Q: What surface does this antibody Fv cover on 4-carboxymuconolactone decarboxylase? Here are the sequences.

Target: MDKQQYEIGLKMRKEVLGAEYVERSLASADDFNRDFQQMVTEYCWGGTWGRGVLAKQQRSILNLGMLAALNRMHEFELHFRGAIRNGLTLDELKEVLLQIAVYCGIPAGVEAFRTARKVVDEMKAQGGKP

Starting binder: VH: DVQLQESGPSLVKPSQTLSLTCSVTGDSISIDRWSWIRKFPGNRLEYMGYVGSGGVTSYNPSLKSRISITRDTSKNQYYLDLNSVTTEDTATYYCANLQKGYWGQGTLVTVSA VL: DIVLTQSPATLSVTPGNSVSLSCRASQSVLYMLHWYQQKSHESPRLLIKAADELQSGIPSRFSGSGSGTDFTLSINSVETEDFGMYFCQQSLYSPLTFGGGTKLEIK

This is the structural model for those sequences.
Amino acid sequence: MDKQQYEIGLKMRKEVLGAEYVERSLASADDFNRDFQQMVTEYCWGGTWGRGVLAKQQRSILNLGMLAALNRMHEFELHFRGAIRNGLTLDELKEVLLQIAVYCGIPAGVEAFRTARKVVDEMKAQGGKP
Amino acid sequence: DVQLQESGPSLVKPSQTLSLTCSVTGDSISIDRWSWIRKFPGNRLEYMGYVGSGGVTSYNPSLKSRISITRDTSKNQYYLDLNSVTTEDTATYYCANLQKGYWGQGTLVTVSA
Amino acid sequence: DIVLTQSPATLSVTPGNSVSLSCRASQSVLYMLHWYQQKSHESPRLLIKAADELQSGIPSRFSGSGSGTDFTLSINSVETEDFGMYFCQQSLYSPLTFGGGTKLEIK
């Protein structure tokens, strides 16, 4: 483990996804998945999100596009919530969904819009935070 | 430490262009969103817009025909131009990075004949 | 535009007492509501982000709560340095908008 990269990654992961959510995820880790959770924090969050050059908002946009293209819709929901937390407005996220529909095809766009609406409705019902 | 500093004229005549500079030290304006906000007499705050990564801008629709926000990353400065001002544009103008909570000290601009 | 209505407009309090400041949004902003303090001749200072996240360096007597359309900034045991203007701001919809402010003053 690169402790400095892990610490950068943990800070970034909490900033994007929310501290309480991340703390619950790490607290629920067990012997089976603890090493994977460390890898996610260090390699993914520290190794890319922590680099700078691209802002957190730009990285969220890129991730939403890739996840929709790969049909990874559970992860899309997580990153859609994170994009809102990162300060992307719903107006901006609508533009992301339209881009997905054009470059990934209308069926993928329909699913992305449906999933985004589901997430917003869940957030309204739950008072916003995961 | 990050510092934002507004500069420009304190008095502008009606129908002219209000032009301000924000000088940023301690952080790069090449990424993130760098905003202009103004505070009217009576303490009403108005978000004006930002310039962000790649020079992409977003403006408050109430100002869209009159506002331009630009940047010069080599000087680490970004700029506000507000065209065709009236006395209703008299306000204290702030530059800010809202995501990080950084604000300049503000500069009062009075629009009067 | 999202209208943020702050109440009361002015709140007079004796130091040592606790207060609550209200911000109501014209439609849900989820938890994307932020609180600023602005003292005379100073720039705004971010106190609370995302409804309830206390910012580094802000005293723990400040707290935020609420979601959707109704939000509260609470100050337990007000100190003399707390007097000034308090603004809420939403970031879910473009354009970003601010509340009209609450003036906190000594009674």

A: It covers helices and loops around Gln58, Ile84 to Glu92, and Met123 through the C-terminal tail. Target residues are unprefixed; H: and L: mark the binder's heavy and light chains, each numbered sequentially. All structures and binding effects here are computed, not measured.

Q: The starting binder is our template. The first round swaps L:Tyr31 to Ile and L:Glu53 to Tyr. The tyrosine lies against Met123, Gly128 and Lys129; the glutamate salt-bridges Arg85 and Lys129. Good idea or bad?

A: Bad; predicted binding drops sharply. L:Ile31 reaches only Gly128, and L:Tyr53 meets Ala19. Losing the charge pairing and the ring's broad contact probably both hurt.

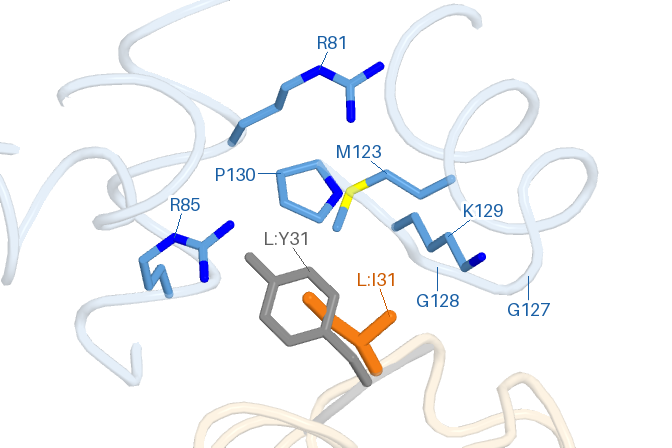
L:Tyr31 to Ile near Met123, Gly128 and Lys129, with the old side chain gray, the new orange and the target blue. Here and below, any dashes link polar atoms that lie close in one sampled model; the text counts only contacts that most of the models share.

Q: Evaluate H:Tyr50 to His with L:Leu30 to Trp. The tyrosine hydrogen-bonds Glu92; the leucine touches Met123 and Lys124.

A: Predicted affinity decreases. L:Trp30 adds Ile84, Leu90 and Val120, but H:His50 makes no lasting contact and L:Ser94 loses its backbone bond to Asp91. Those losses may outweigh the added packing.

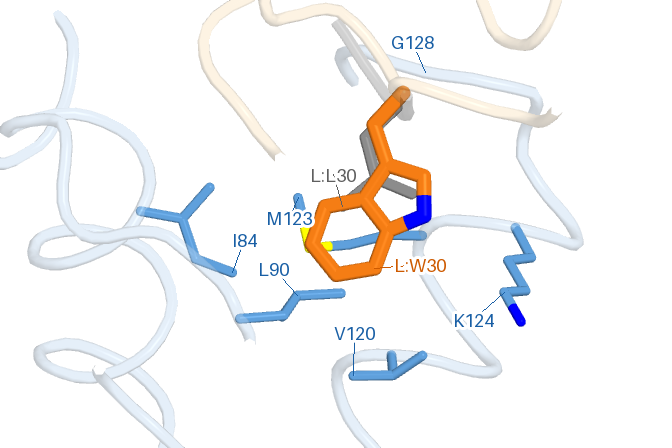
L:Leu30 to Trp among Ile84, Leu90, Val120 and Met123.

Q: Would H:Arg33 to Lys, L:Glu53 to Arg and L:Leu96 to Gly improve the template? The old residues respectively pair with Glu92, bridge Arg85 and Lys129, and graze Thr89.

A: No, a predicted setback. H:Lys33 keeps its salt bridge and L:Gly96 loses contact. L:Arg53 puts positive charge beside Arg85, so repulsion is a likely cause.

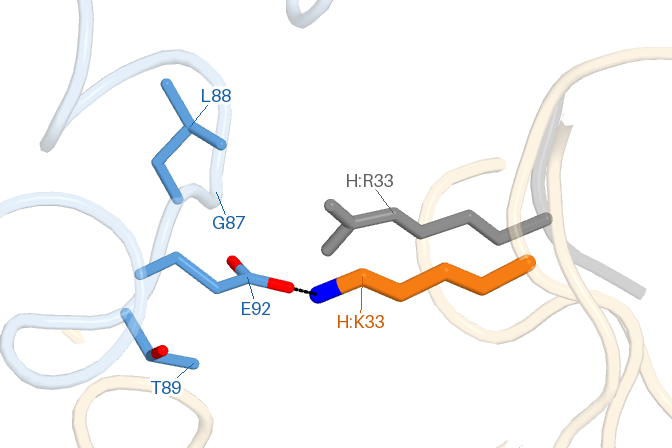
H:Arg33 to Lys near Glu92.

Q: Take H:Tyr50 to Ser and L:Asp52 to Tyr, where the originals bond to Glu92 and Lys129 respectively. Does the binder become less sticky?

A: Yes, less sticky in the model. H:Ser50 falls out of contact, and L:Tyr52 rests against Pro130. Lys129 also loses L:Ala50 and L:Glu53, suggesting the aspartate helps position the tail.

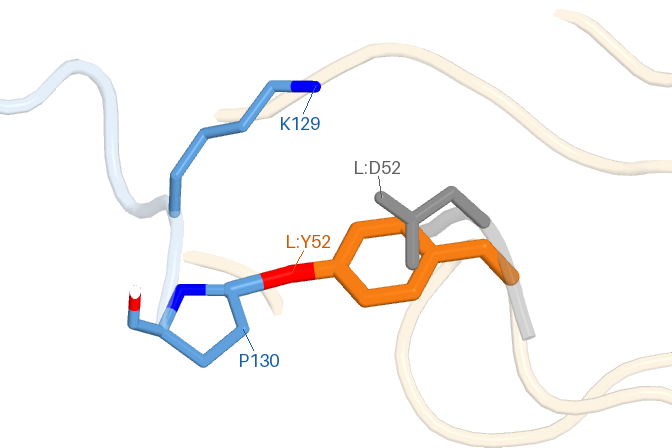
L:Asp52 to Tyr beside Lys129 and Pro130.

Q: How do H:Tyr50 to Phe and L:Tyr31 to Asn affect how favourable binding is? These tyrosines engage Glu92 and the tail, respectively.

A: It is predicted to stay about level, so the template stands. H:Phe50, lacking the hydroxyl, only brushes Glu92. L:Asn31 makes a backbone-to-backbone hydrogen bond with Gly128, perhaps offsetting the bonds that L:Ala50 and L:Glu53 lose to Lys129.

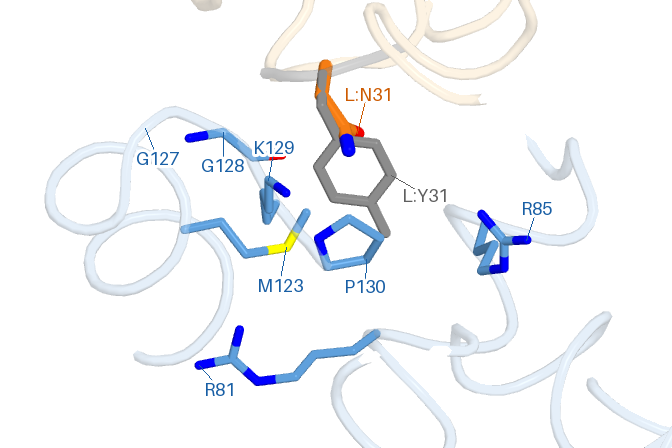
L:Tyr31 to Asn near Gly128 and Lys129.

Q: H:Arg33 to Asn and L:Tyr31 to Lys, replacing a Glu92 partner and a ring against the tail: good idea or bad?

A: Bad; computed binding plunges, and no reliable pose emerges. Plausibly, neutral asparagine cannot replace the salt bridge, while lysine brings like charge near Arg85 and Lys129.

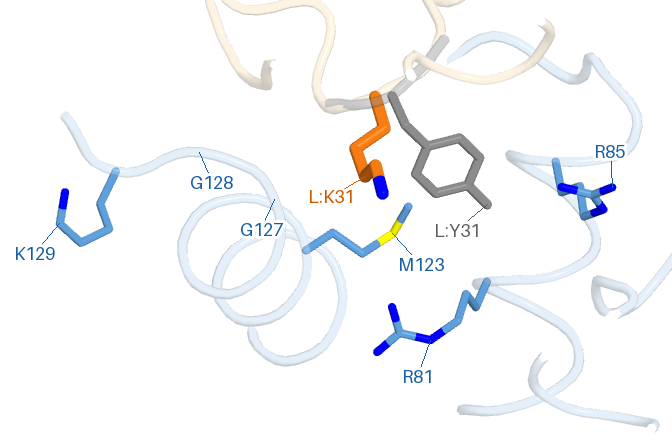
L:Tyr31 to Lys near Arg85 and Lys129.

Q: Evaluate H:Ser53 to Gly, L:Tyr31 to Val and L:Ser94 to Gly. These residues bond to Gln58, cover the tail, and bond to Thr89 and Asp91, respectively.

A: Modelled affinity decreases. The glycines lose those hydrogen bonds, L:Val31 touches just Met123, and Lys129 slips from its partners. New salt bridges, H:Asp32 to Lys56 and H:Lys100 to Glu15, apparently cannot compensate.

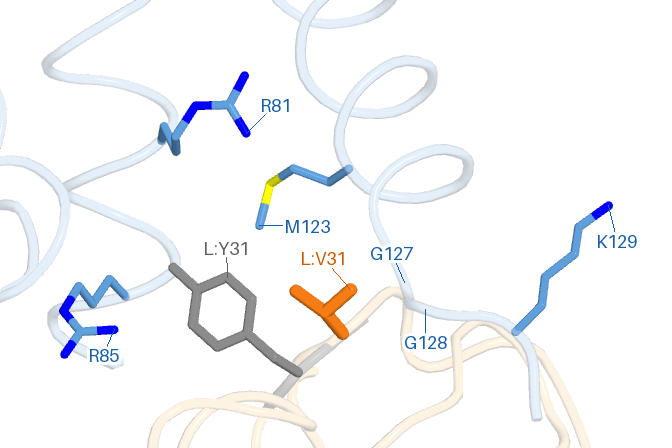
L:Tyr31 to Val near Met123 and Lys129.

Q: Would L:Tyr31 to Asp, L:Met32 to Trp and L:Tyr93 to Ser improve our hit? The originals contact the tail, Ile84 and Arg85, and Leu90, respectively.

A: No, a large predicted setback, with the binder's placement uncertain. Removing both tyrosine rings may cost packing, and tryptophan may crowd Ile84.

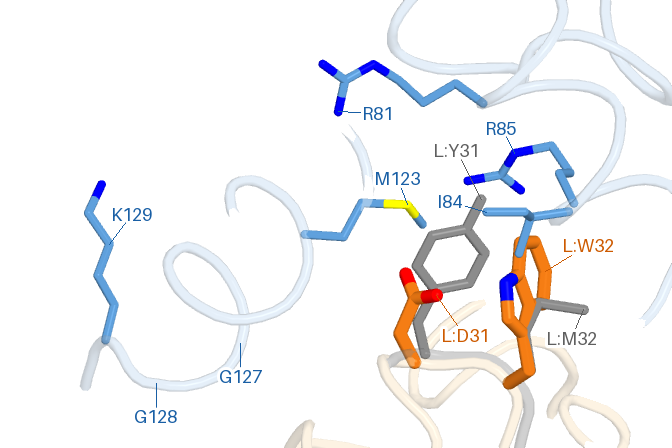
L:Tyr31 to Asp and L:Met32 to Trp near Ile84, Arg85 and Met123.

Q: Consider H:Arg33 to Ser, L:Ser28 to Gly and L:Ser91 to Phe. The arginine pairs with Glu92; L:Ser28 skims Lys124, and L:Ser91 skims Gly87 and Thr89. Less sticky?

A: Yes, far less by prediction, without a trustworthy pose. Losing the charge opposite Glu92 is again a suspect, though phenylalanine's bulk could contribute.

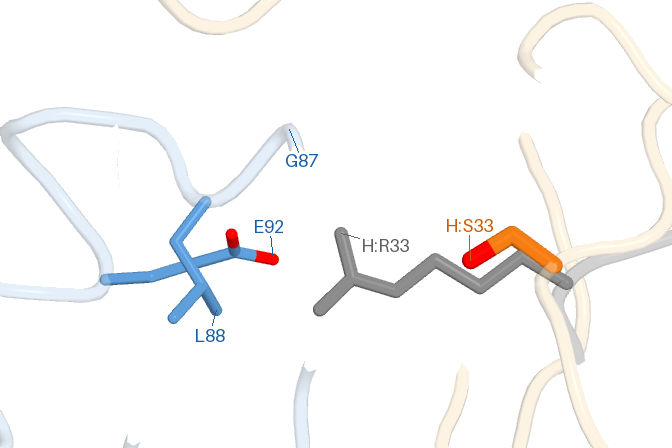
H:Arg33 to Ser near Glu92, overlaid on the template's pose.

Q: How does binding favourability respond to H:Arg33 to Lys with L:Gln55 to Glu? The arginine bridges Glu92; the glutamine has no persistent contact.

A: It goes up in the prediction, making this the template. H:Lys33 retains Glu92 and adds a hydrogen bond to Gln57, which may help. L:Glu55 stays out of contact, though its charge could suit the basic patch. Lysine's earlier setback probably came from its companion swaps.

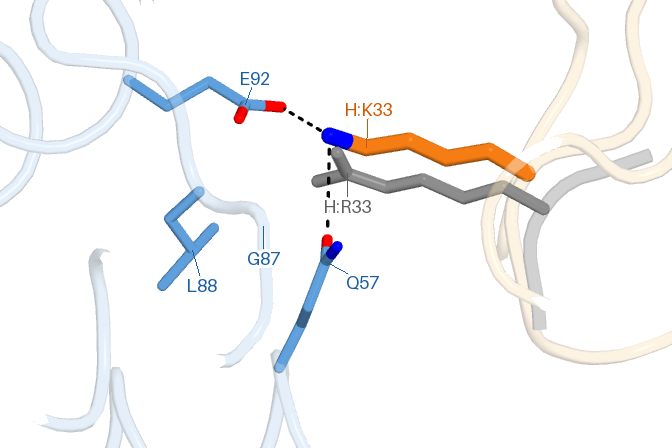
H:Arg33 to Lys near Gln57 and Glu92.

Q: L:Leu30 to Phe and L:Met32 to Ile: good idea or bad? The leucine now touches Ile84, Met123 and Lys124; the methionine, Ile84 and Arg85.

A: Good; predicted affinity rises, and both join the template. L:Phe30 extends to Leu90 and Val120, while L:Ile32 keeps only Ile84. The ring probably fills this greasy patch better. Tryptophan reached it too, but came with H:His50.

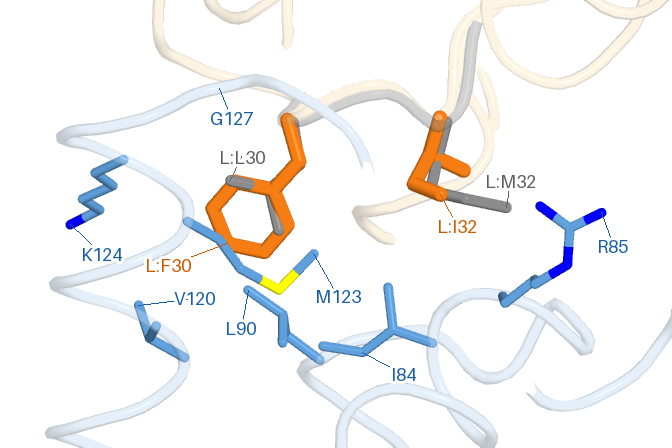
L:Leu30 to Phe and L:Met32 to Ile near Ile84, Leu90 and Val120.

Q: Evaluate H:Gln99 to Leu, H:Gly101 to Ala and L:Ser91 to Gln. H:Gln99 hydrogen-bonds Gln57 and the Asn86 backbone, the glycine lacks stable contact, and the serine grazes Gly87 and Thr89.

A: Computed affinity increases, and the template takes all three. H:Leu99 nestles against Gln57, H:Ala101 remains out of contact, and L:Gln91 brushes Thr89. H:Ser53 regains its Gln58 bond, but H:Lys33 loses Gln57 and H:Tyr50 loses Glu92. These contacts don't clearly explain the gain.

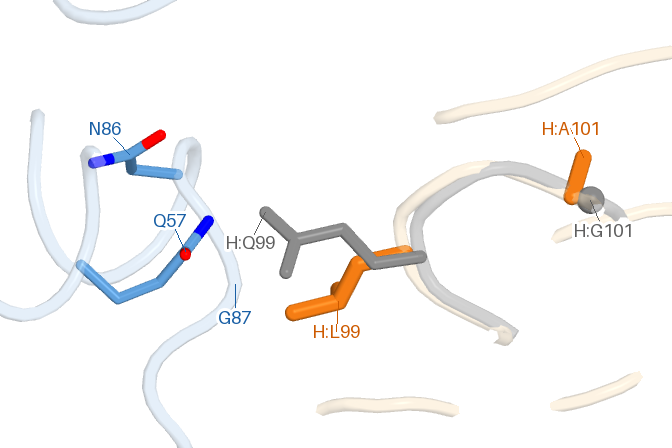
H:Gln99 to Leu and H:Gly101 to Ala near Gln57 and Asn86.

Q: Would H:Lys33 to Arg and L:Phe30 to Leu improve the template? The lysine pairs with Glu92; the ring spans Ile84, Leu90, Val120, Met123 and Lys124.

A: No, a modelled setback. H:Arg33 preserves the bridge, but L:Leu30 holds only Met123 and Lys124. Reduced hydrophobic burial is the likelier cause.

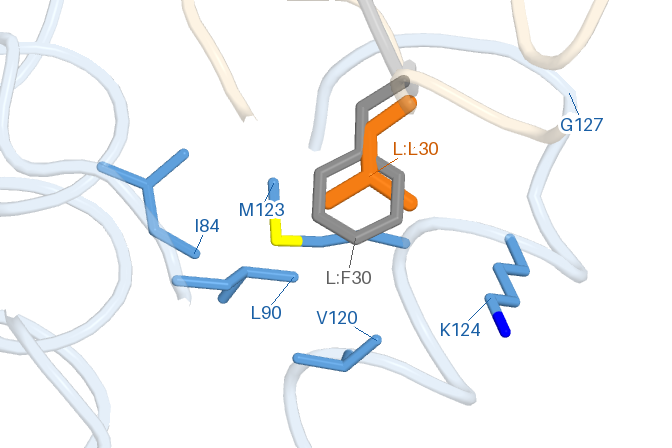
L:Phe30 to Leu near Ile84, Leu90 and Met123.

Q: Take L:Glu53 to Val and L:Leu92 to Asp. The glutamate bridges Arg85 and Lys129; the leucine meets Leu90 through side chain and backbone. Less sticky?

A: Yes, much less as predicted, and no dependable pose remains. Valine cannot form salt bridges, and aspartate likely suits the nonpolar Leu90 poorly.

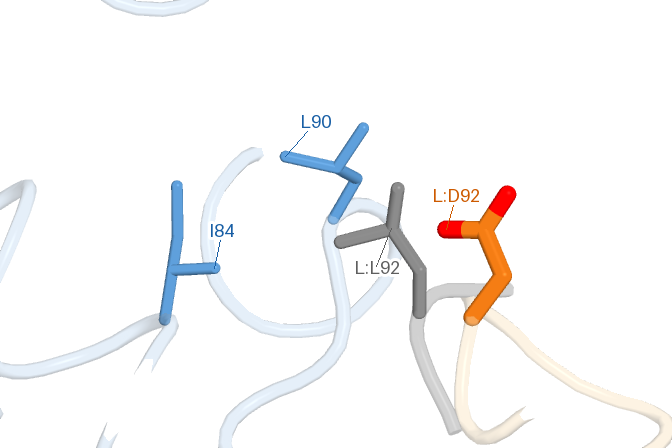
L:Leu92 to Asp near Ile84 and Leu90, overlaid on the template's pose.

Q: How is binding favourability affected by L:Ala50 to Glu, L:Glu53 to Leu and L:Leu92 to Ile? The alanine's backbone bonds to Lys129, the glutamate bridges Arg85 and Lys129, and the leucine holds Leu90.

A: It is predicted to fall steeply. L:Glu50 keeps the backbone bond and bridges Arg85, but L:Leu53 scarcely reaches either basic residue. L:Ile92 keeps Leu90 and adds Ile84, which L:Phe30 loses. A relocated acid seemingly cannot replace L:Glu53.

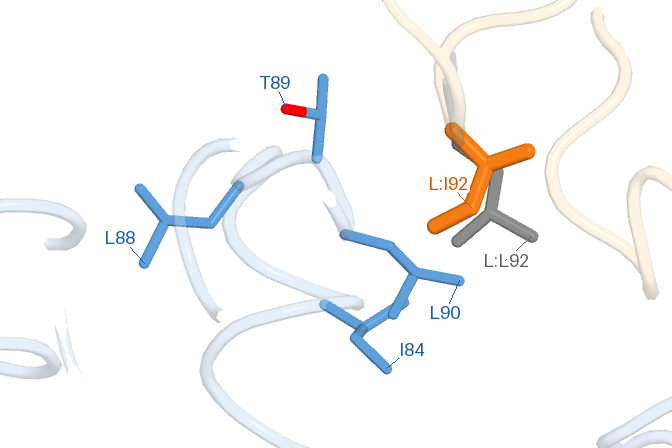
L:Leu92 to Ile near Ile84 and Leu90.

Q: H:Lys33 to Arg, L:Phe30 to Leu and L:Gln91 to Ser: good idea or bad? The current residues pair with Glu92, fill the greasy patch and graze Thr89, respectively.

A: Bad; predicted binding drops heavily. H:Arg33 keeps Glu92, L:Leu30 retreats to Met123 and Lys124, and L:Ser91 skims Gly87 and Thr89. H:Leu99 also loses Gln57. The first two swaps alone cost less, suggesting L:Gln91 helps despite its faint contact.

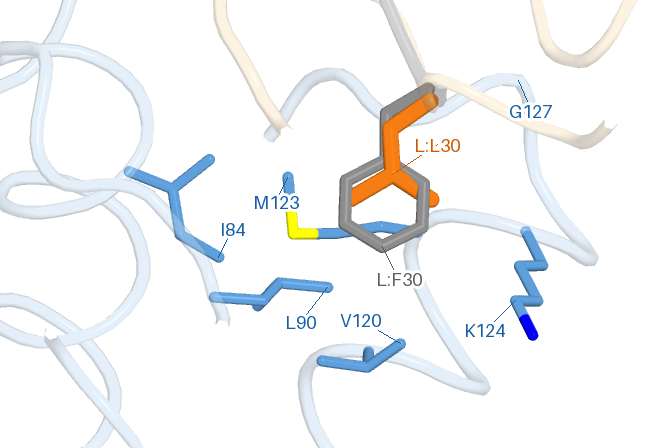
L:Phe30 to Leu near Leu90, Val120 and Met123.

Q: Which design is best overall?

A: The template from round twelve, predicted to bind far better than the start. It carries H:Lys33, H:Leu99, H:Ala101, L:Phe30, L:Ile32, L:Glu55 and L:Gln91.

Final binder: VH: DVQLQESGPSLVKPSQTLSLTCSVTGDSISIDKWSWIRKFPGNRLEYMGYVGSGGVTSYNPSLKSRISITRDTSKNQYYLDLNSVTTEDTATYYCANLLKAYWGQGTLVTVSA VL: DIVLTQSPATLSVTPGNSVSLSCRASQSVFYILHWYQQKSHESPRLLIKAADELESGIPSRFSGSGSGTDFTLSINSVETEDFGMYFCQQQLYSPLTFGGGTKLEIK

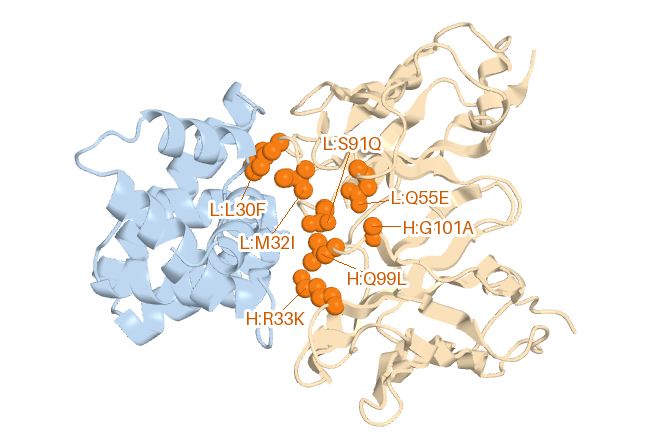
The final complex, with the target pale blue, the binder pale orange and changed side chains as orange spheres.

Q: What does this target want from a binder?

A: The predictions favor acids at L:52 and L:53 for Lys129 and Arg85, and a positive charge at H:33 for Glu92, with lysine in the best design. They favor phenylalanine at L:30 over the patch around Ile84, Leu90 and Val120, with nonpolar neighbours at L:32 and L:92. L:Tyr31 covers the tail, though asparagine seems tolerable. L:Tyr93, L:Ser94, H:Ser53 and H:Leu99 round out the interface, and L:Gln91 appears worth keeping.

Since swaps came in groups, individual credit is tentative. The predictions argue against neutralizing H:33 or L:52, replacing the acid at L:53, putting charge at L:31 or L:92, and shrinking the ring at L:30.